Researcher: The target is a response regulator transcription factor from a Pseudomonadota bacterium, possibly just one domain of it.

Target sequence: MNDAIASAMKKLILVVEDNVSESWALARLLRQAGFHSFECRTLKEGRAALRTKPDVIVLDTQLSDGNGFEFCRELKFNQVTAEIPVILVWDARDSEADPSQFISSGAHSFFSKPLGRPELLEAIDDILRS

Starting minibinder: SKRRKEIKKEIKVLKEEAKGLKKTLKKLRKKIKRLMKKLKKSKSKKKRAKLEDALIKVIVEFMKTGMELGNAEDGIEELEEEL

Here is the predicted structure of the unmutated complex.
Amino acid sequence: MNDAIASAMKKLILVVEDNVSESWALARLLRQAGFHSFECRTLKEGRAALRTKPDVIVLDTQLSDGNGFEFCRELKFNQVTAEIPVILVWDARDSEADPSQFISSGAHSFFSKPLGRPELLEAIDDILRS
Amino acid sequence: SKRRKEIKKEIKVLKEEAKGLKKTLKKLRKKIKRLMKKLKKSKSKKKRAKLEDALIKVIVEFMKTGMELGNAEDGIEELEEEL
């Protein structure tokens, strides 16, 4: 009973990140914490994965097929997806990151890489209040 | 052995720095969230512009602090490899 109910009620975290090591590190932490994790490597894959109705999206600001800030804005403009909290992640060494894009994105919060850090897991947990 | 003690002492200093930077990042995230909330509620163009200016400054500090944390964490990893 408890295990079956807990599994059916597990929250789903969509991770959109093209770096396999980063994505795996976060996915491991999420699964150990009792979350479901679905990993995408492109914005195209992330957009298709929205049909899984994720509870939180972790989204890289830079992906091979586009701009994660723009994708976040797109999510917030669509009434179906607007309520999904988005955590934007960026490379701290990227001095080109524009603060105004963080503001206009509508993201819930922001983290620098690496993704496999306890502070990011804590933030996801705080959002979901598991 | 003295070399190893020096390395361990340096690691301890960097870990304390990283801990402080993580606390600062947490405070900055909360401040960004509060300012974003005020921005969404504000209808005045003048007040919105002022809030956006404040947000930009806090986000710049947040990004700088994130870079400093990354630098400290890289330093810890490098020193731990020497052990």

Modeller: All structures and outcomes here are model predictions, untested by experiment.

Researcher: What does M67R do in the binder's second helix?

Modeller: Predicted affinity increases, and this candidate becomes the parent, the design that further edits build on. Met67 only grazes the target's loop residue Ala92, whereas arginine rests against it, plausibly thanks to its longer reach.

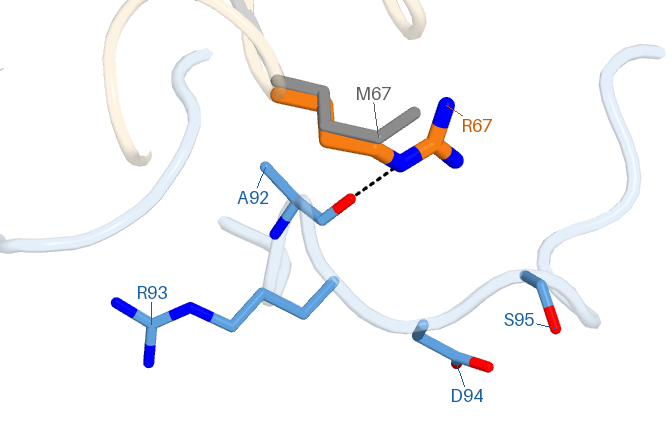
M67R near target Ala92 and Arg93, with the old side chain gray, the new one orange and target residues blue. Here and below, any dashes link polar atoms that lie close in one sampled model; the text goes by what most predictions agree on, which may be fewer bonds.

Researcher: And R67T at the same position?

Modeller: Predicted affinity decreases sharply, so Arg67 stays. No reliable bound arrangement emerges. Short, branched threonine may fail to reach the target's Ala92, and it suits a helix less well.

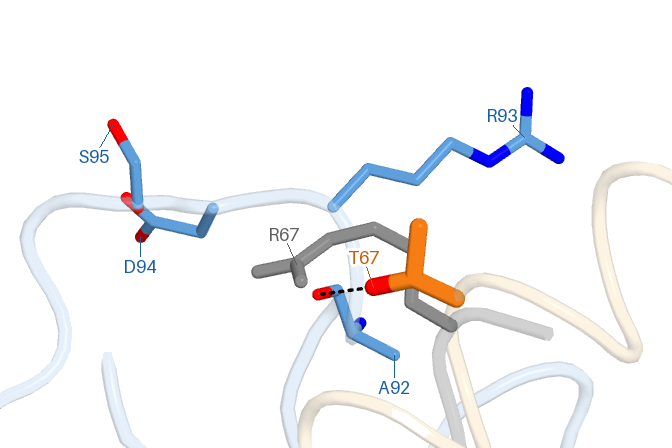
R67T near target Ala92, Arg93 and Asp94.

Researcher: What about G70Y, a turn further along?

Modeller: It is computed to be favorable and joins the parent. Glycine hardly meets the target's Arg93; tyrosine hydrogen-bonds to it and lies against both it and Pro114. Filling that space apparently outweighs losing the salt bridge from binder Lys22 to target Glu119.

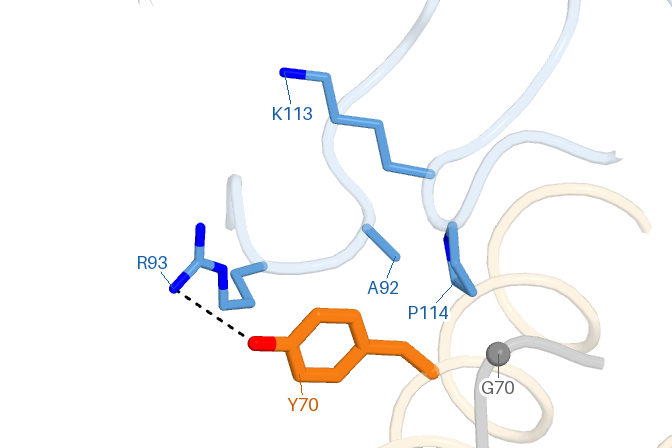
G70Y near target Arg93 and Pro114.

Researcher: How does M63N fare?

Modeller: It is far inferior by the score and is dropped. Met63 spans the target's Trp90, Ala97, Pro99 and Phe102, while asparagine yields no dependable complex. It is probably too short to cover this largely nonpolar patch.

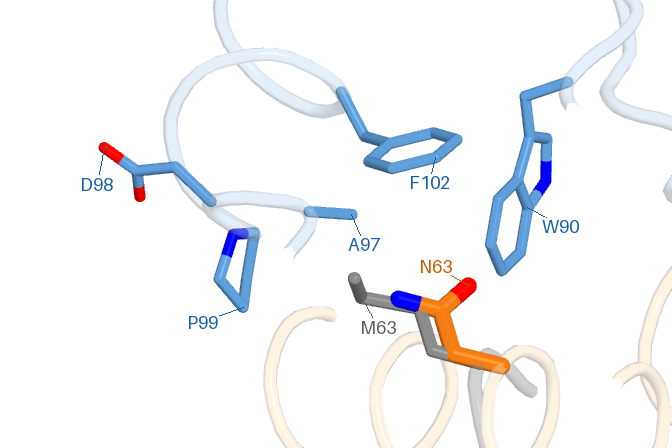
M63N near target Trp90, Ala97, Pro99 and Phe102.

Researcher: What happens with R67A+Y70G?

Modeller: Predicted affinity decreases greatly, and the parent stands. Its Arg67 touches the target's Trp90 and Ala92 and hydrogen-bonds to the Ala92 backbone; alanine only brushes Ala92. Glycine gives up Tyr70's hold on target Arg93 and Pro114. Both removals likely matter, in unknown shares.

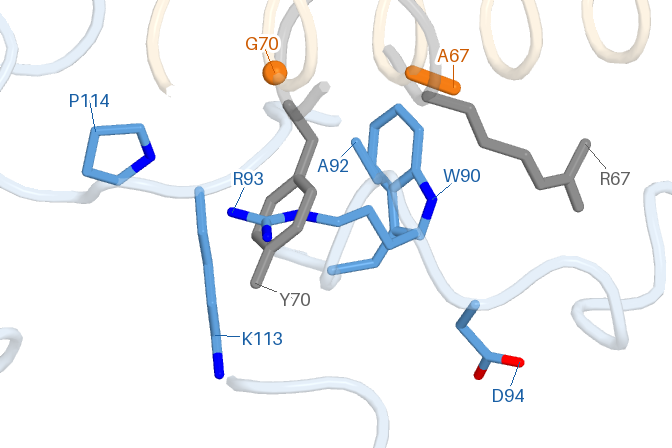
R67A+Y70G near target Trp90, Ala92, Arg93 and Pro114.

Researcher: And I59N+G66P?

Modeller: The pair is computed to be strongly unfavorable and is discarded, with no credible docking to inspect. Asparagine replaces a hydrophobic side chain nestled against target Pro99, Phe102 and Ile103. Proline could distort the binder's helix where Gly66 skims target Ala92, Ser112 and Lys113. Either might be responsible.

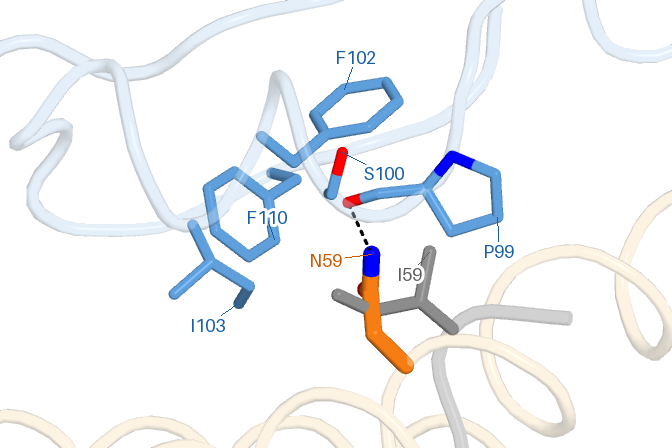
I59N near target Pro99, Phe102 and Ile103.

Researcher: What does R67V give?

Modeller: A candidate inferior by the score, so arginine remains. Valine keeps contact with target Ala92 but loses the backbone hydrogen bond and the contact with Trp90. Together with threonine's result, this suggests that short, branched side chains fit poorly here.

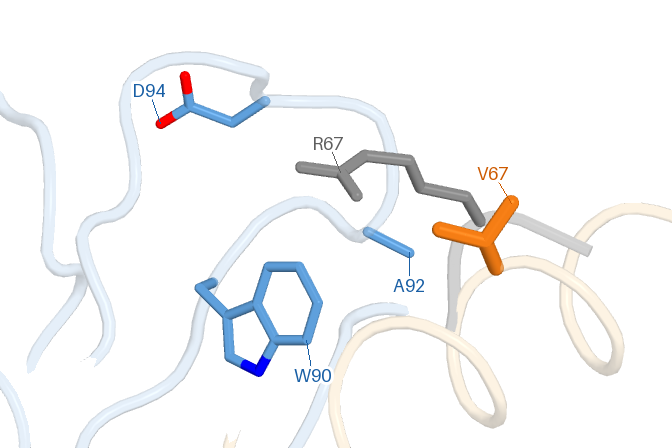
R67V near target Trp90 and Ala92.

Researcher: How about R29V, in the first helix?

Modeller: Predicted affinity is essentially unchanged, and the edit is not kept. Arg29 lies along the target's strand residues Phe110 and Phe111, while valine scarcely reaches Phe110. New contacts from binder Leu25 to target Ser112 and Leu115 may compensate.

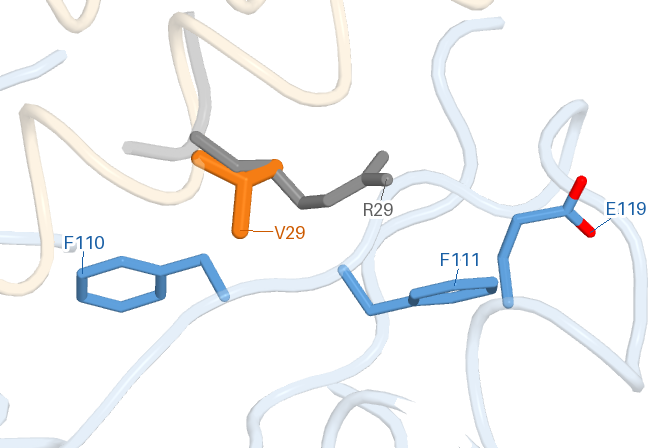
R29V near target Phe110 and Phe111.

Researcher: What does adding a hydroxyl with F62Y do?

Modeller: Predicted affinity decreases, so Phe62 stays. Phenylalanine contacts the target's Phe102, Phe110, Phe111 and Ser112. Tyrosine keeps Phe110, meets Trp90 and hydrogen-bonds to the Ser112 backbone, but leaves Phe102 and Phe111. The new bond may not repay burying a polar group among aromatic rings.

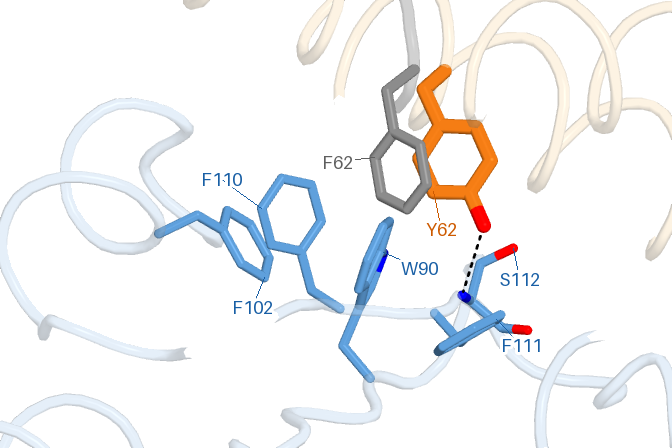
F62Y near target Trp90, Phe102, Phe110 and Ser112.

Researcher: And I59L?

Modeller: It is computed to be neutral, and the parent keeps isoleucine. Both side chains sit against target Pro99, Phe102 and Ile103, suggesting that hydrophobic bulk matters more than exact branching.

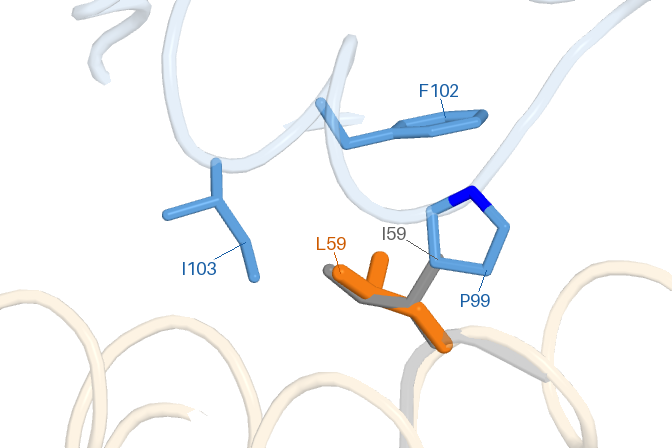
I59L near target Pro99, Phe102 and Ile103.

Researcher: What comes of K33R+G66S?

Modeller: This candidate is superior by the score and becomes the parent. Arg33 retains lysine's contact with target His108 and adds a hydrogen bond to it. Ser66 settles against target Trp90, where glycine had only faint contacts nearby. The salt bridge from binder Lys22 to target Glu119 also returns. Neither edit can be credited separately.

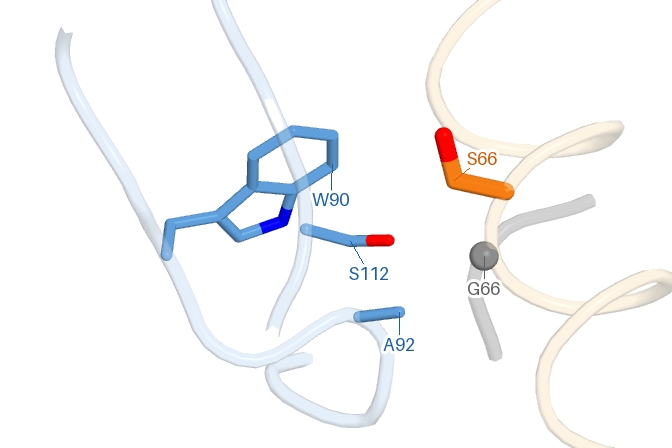
G66S near target Trp90, Ala92 and Ser112.

Researcher: Does V60M make a difference?

Modeller: Predicted affinity holds level, and valine stays. Both residues merely graze the target's Pro99, so the extra length seems to find nothing useful.

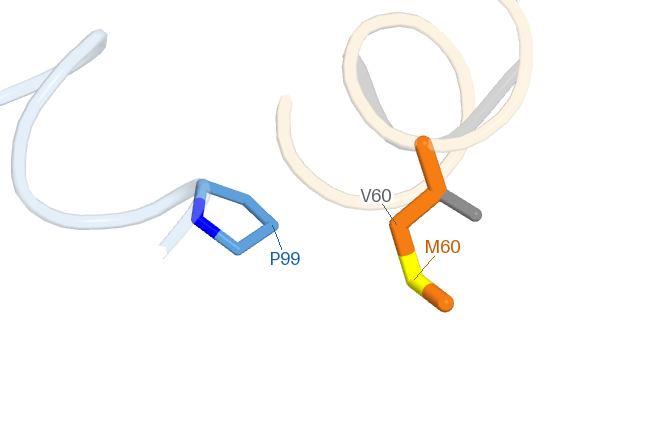
V60M near target Pro99.

Researcher: What about introducing a charge with I56K?

Modeller: It is comparable by the score and is not adopted. Isoleucine lightly touches target Pro99 and Ile103; lysine leans more firmly on Pro99. This position probably lies at the rim, where a charged tip can stay in water.

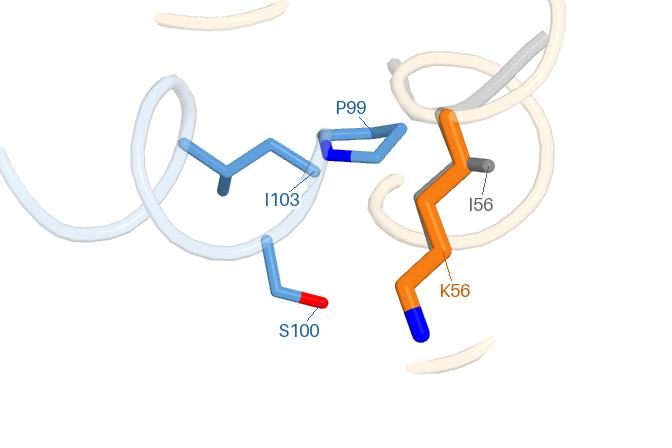
I56K near target Pro99 and Ile103.

Researcher: And S66V?

Modeller: It is computed to be highly unfavorable, so serine remains. Valine trades the target's Trp90 for Ala92 and Ser112, and binder Tyr70 picks up new contacts. These changes don't readily explain so large a loss, though a branched side chain may crowd a spot that accommodates glycine and serine.

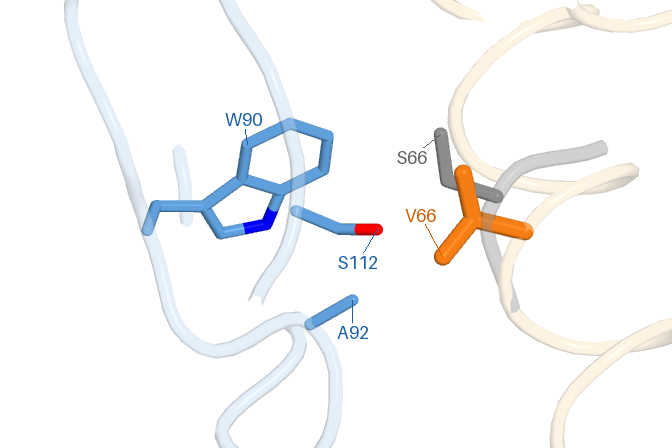
S66V near target Trp90, Ala92 and Ser112.

Researcher: How does M63R compare?

Modeller: Predicted affinity is about the same, and Met63 is retained. Methionine covers target Trp90, Ala97 and Pro99; arginine instead touches Phe102 and hydrogen-bonds to the backbone of Ser95 and Ala97. Unlike asparagine, it seems long enough to cross the nonpolar patch and find polar partners.

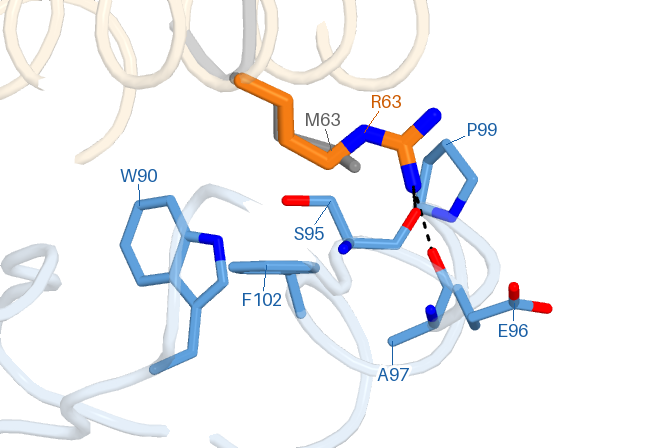
M63R near target Trp90, Ser95, Ala97 and Phe102.

Researcher: What is the effect of L55V+L69I?

Modeller: Predicted affinity decreases, and both are set aside. Val55 still meets target Ile103, as leucine does, while Ile69 loses leucine's slight contact with target Arg117. The contacts explain little; both new residues branch near the backbone and may weaken the helix.

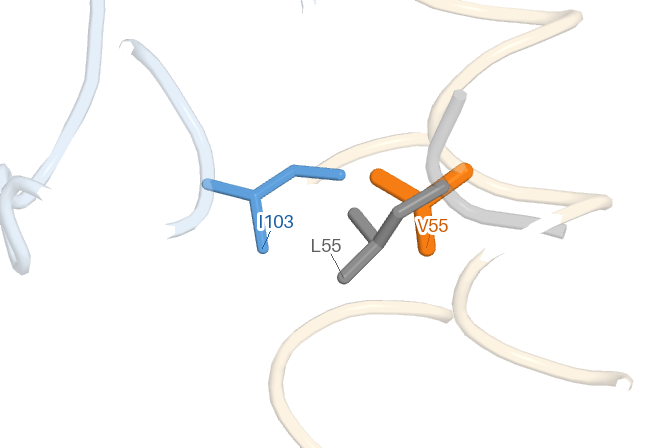
L55V near target Ile103.

Researcher: And K22R?

Modeller: That is computed to be neutral, so lysine stays. Arginine lies less closely against target Glu119 but preserves the salt bridge, and either residue sits near the like-charged target Arg117. The charge balance appears unaltered.

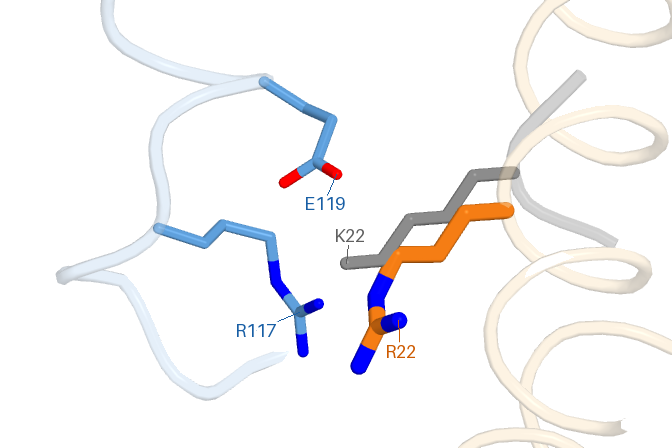
K22R near target Arg117 and Glu119.

Researcher: What about I32V+L69Y?

Modeller: The candidate is much inferior by the score and is not carried forward. Val32 keeps isoleucine's contact with target Phe110. Tyr69 presses against and hydrogen-bonds to target Arg117, which leucine hardly reaches, while binder Lys26 loses its salt bridge to target Glu122. Thinner packing or a shifted interface could be the cause, but the edits can't be separated.

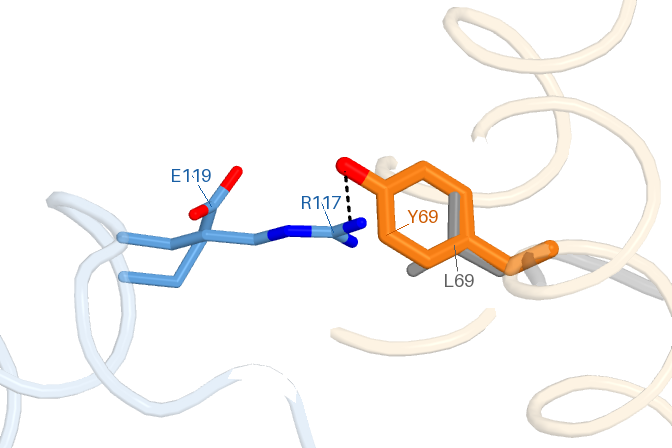
L69Y near target Arg117 and Glu119.

Researcher: What does E52Q do?

Modeller: Predicted affinity stays much the same, and Glu52 remains. Either side chain only skims target Ile103, so the charge here seems unimportant.

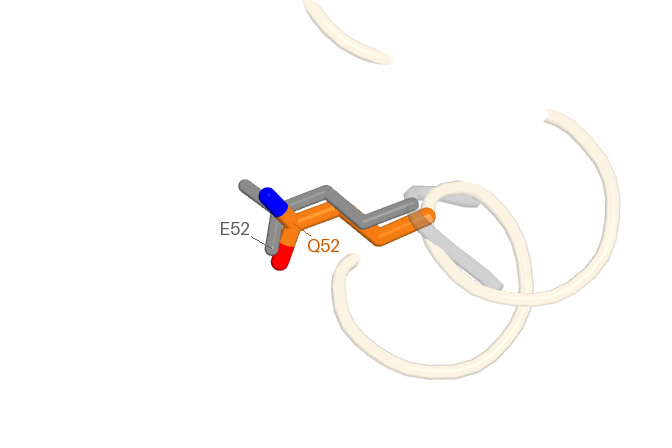
E52Q, with no target residue close enough to be drawn.

Researcher: Which design comes out best overall?

Modeller: The one carrying K33R+G66S+M67R+G70Y. It is far superior to the start by the score, with a confidently predicted interface.

Final sequence: SKRRKEIKKEIKVLKEEAKGLKKTLKKLRKKIRRLMKKLKKSKSKKKRAKLEDALIKVIVEFMKTSRELYNAEDGIEELEEEL

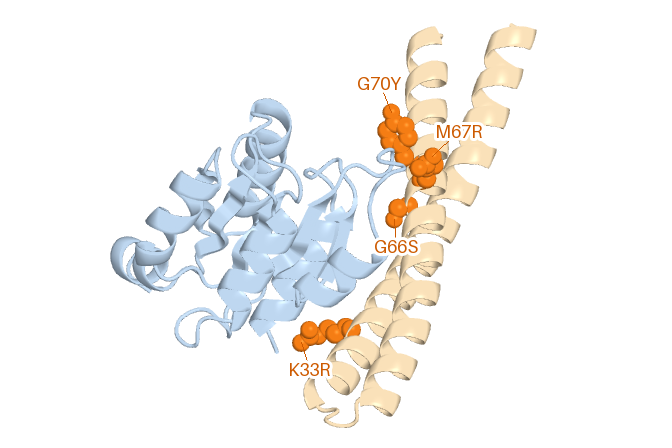
The final complex, with the target pale blue, the binder pale orange and side chains that differ from the start as orange spheres.

Researcher: What does this target want from a binder?

Modeller: The predictions favor a hydrophobic center against the target's Trp90, Pro99, Phe102, Ile103 and Phe110. On the binder, that means isoleucine or leucine at 59, phenylalanine at 62 and a long side chain at 63, either methionine or arginine, flanked by Ile32, Met36 and Leu55.

Beside the target's Trp90 to Arg93 stretch, they favor a small residue such as serine at 66, tyrosine at 70 and arginine at 67, although Arg67's contacts are not evident in the final model. Around the edge, binder Arg33 hydrogen-bonds to target His108, and binder Lys22, Lys26 and Glu73 pair with target Glu119, Glu122 and Arg117, respectively. Positions 29, 52, 56 and 60 tolerate the replacements tried.

The predictions disfavor tyrosine at 62, asparagine at 63, valine at 66 and short, branched residues at 67. Asparagine at 59, proline at 66, valine at 32 or 55, and isoleucine or tyrosine at 69 are suspect, but appear only in paired edits. An added hydrogen bond alone does not ensure higher predicted affinity.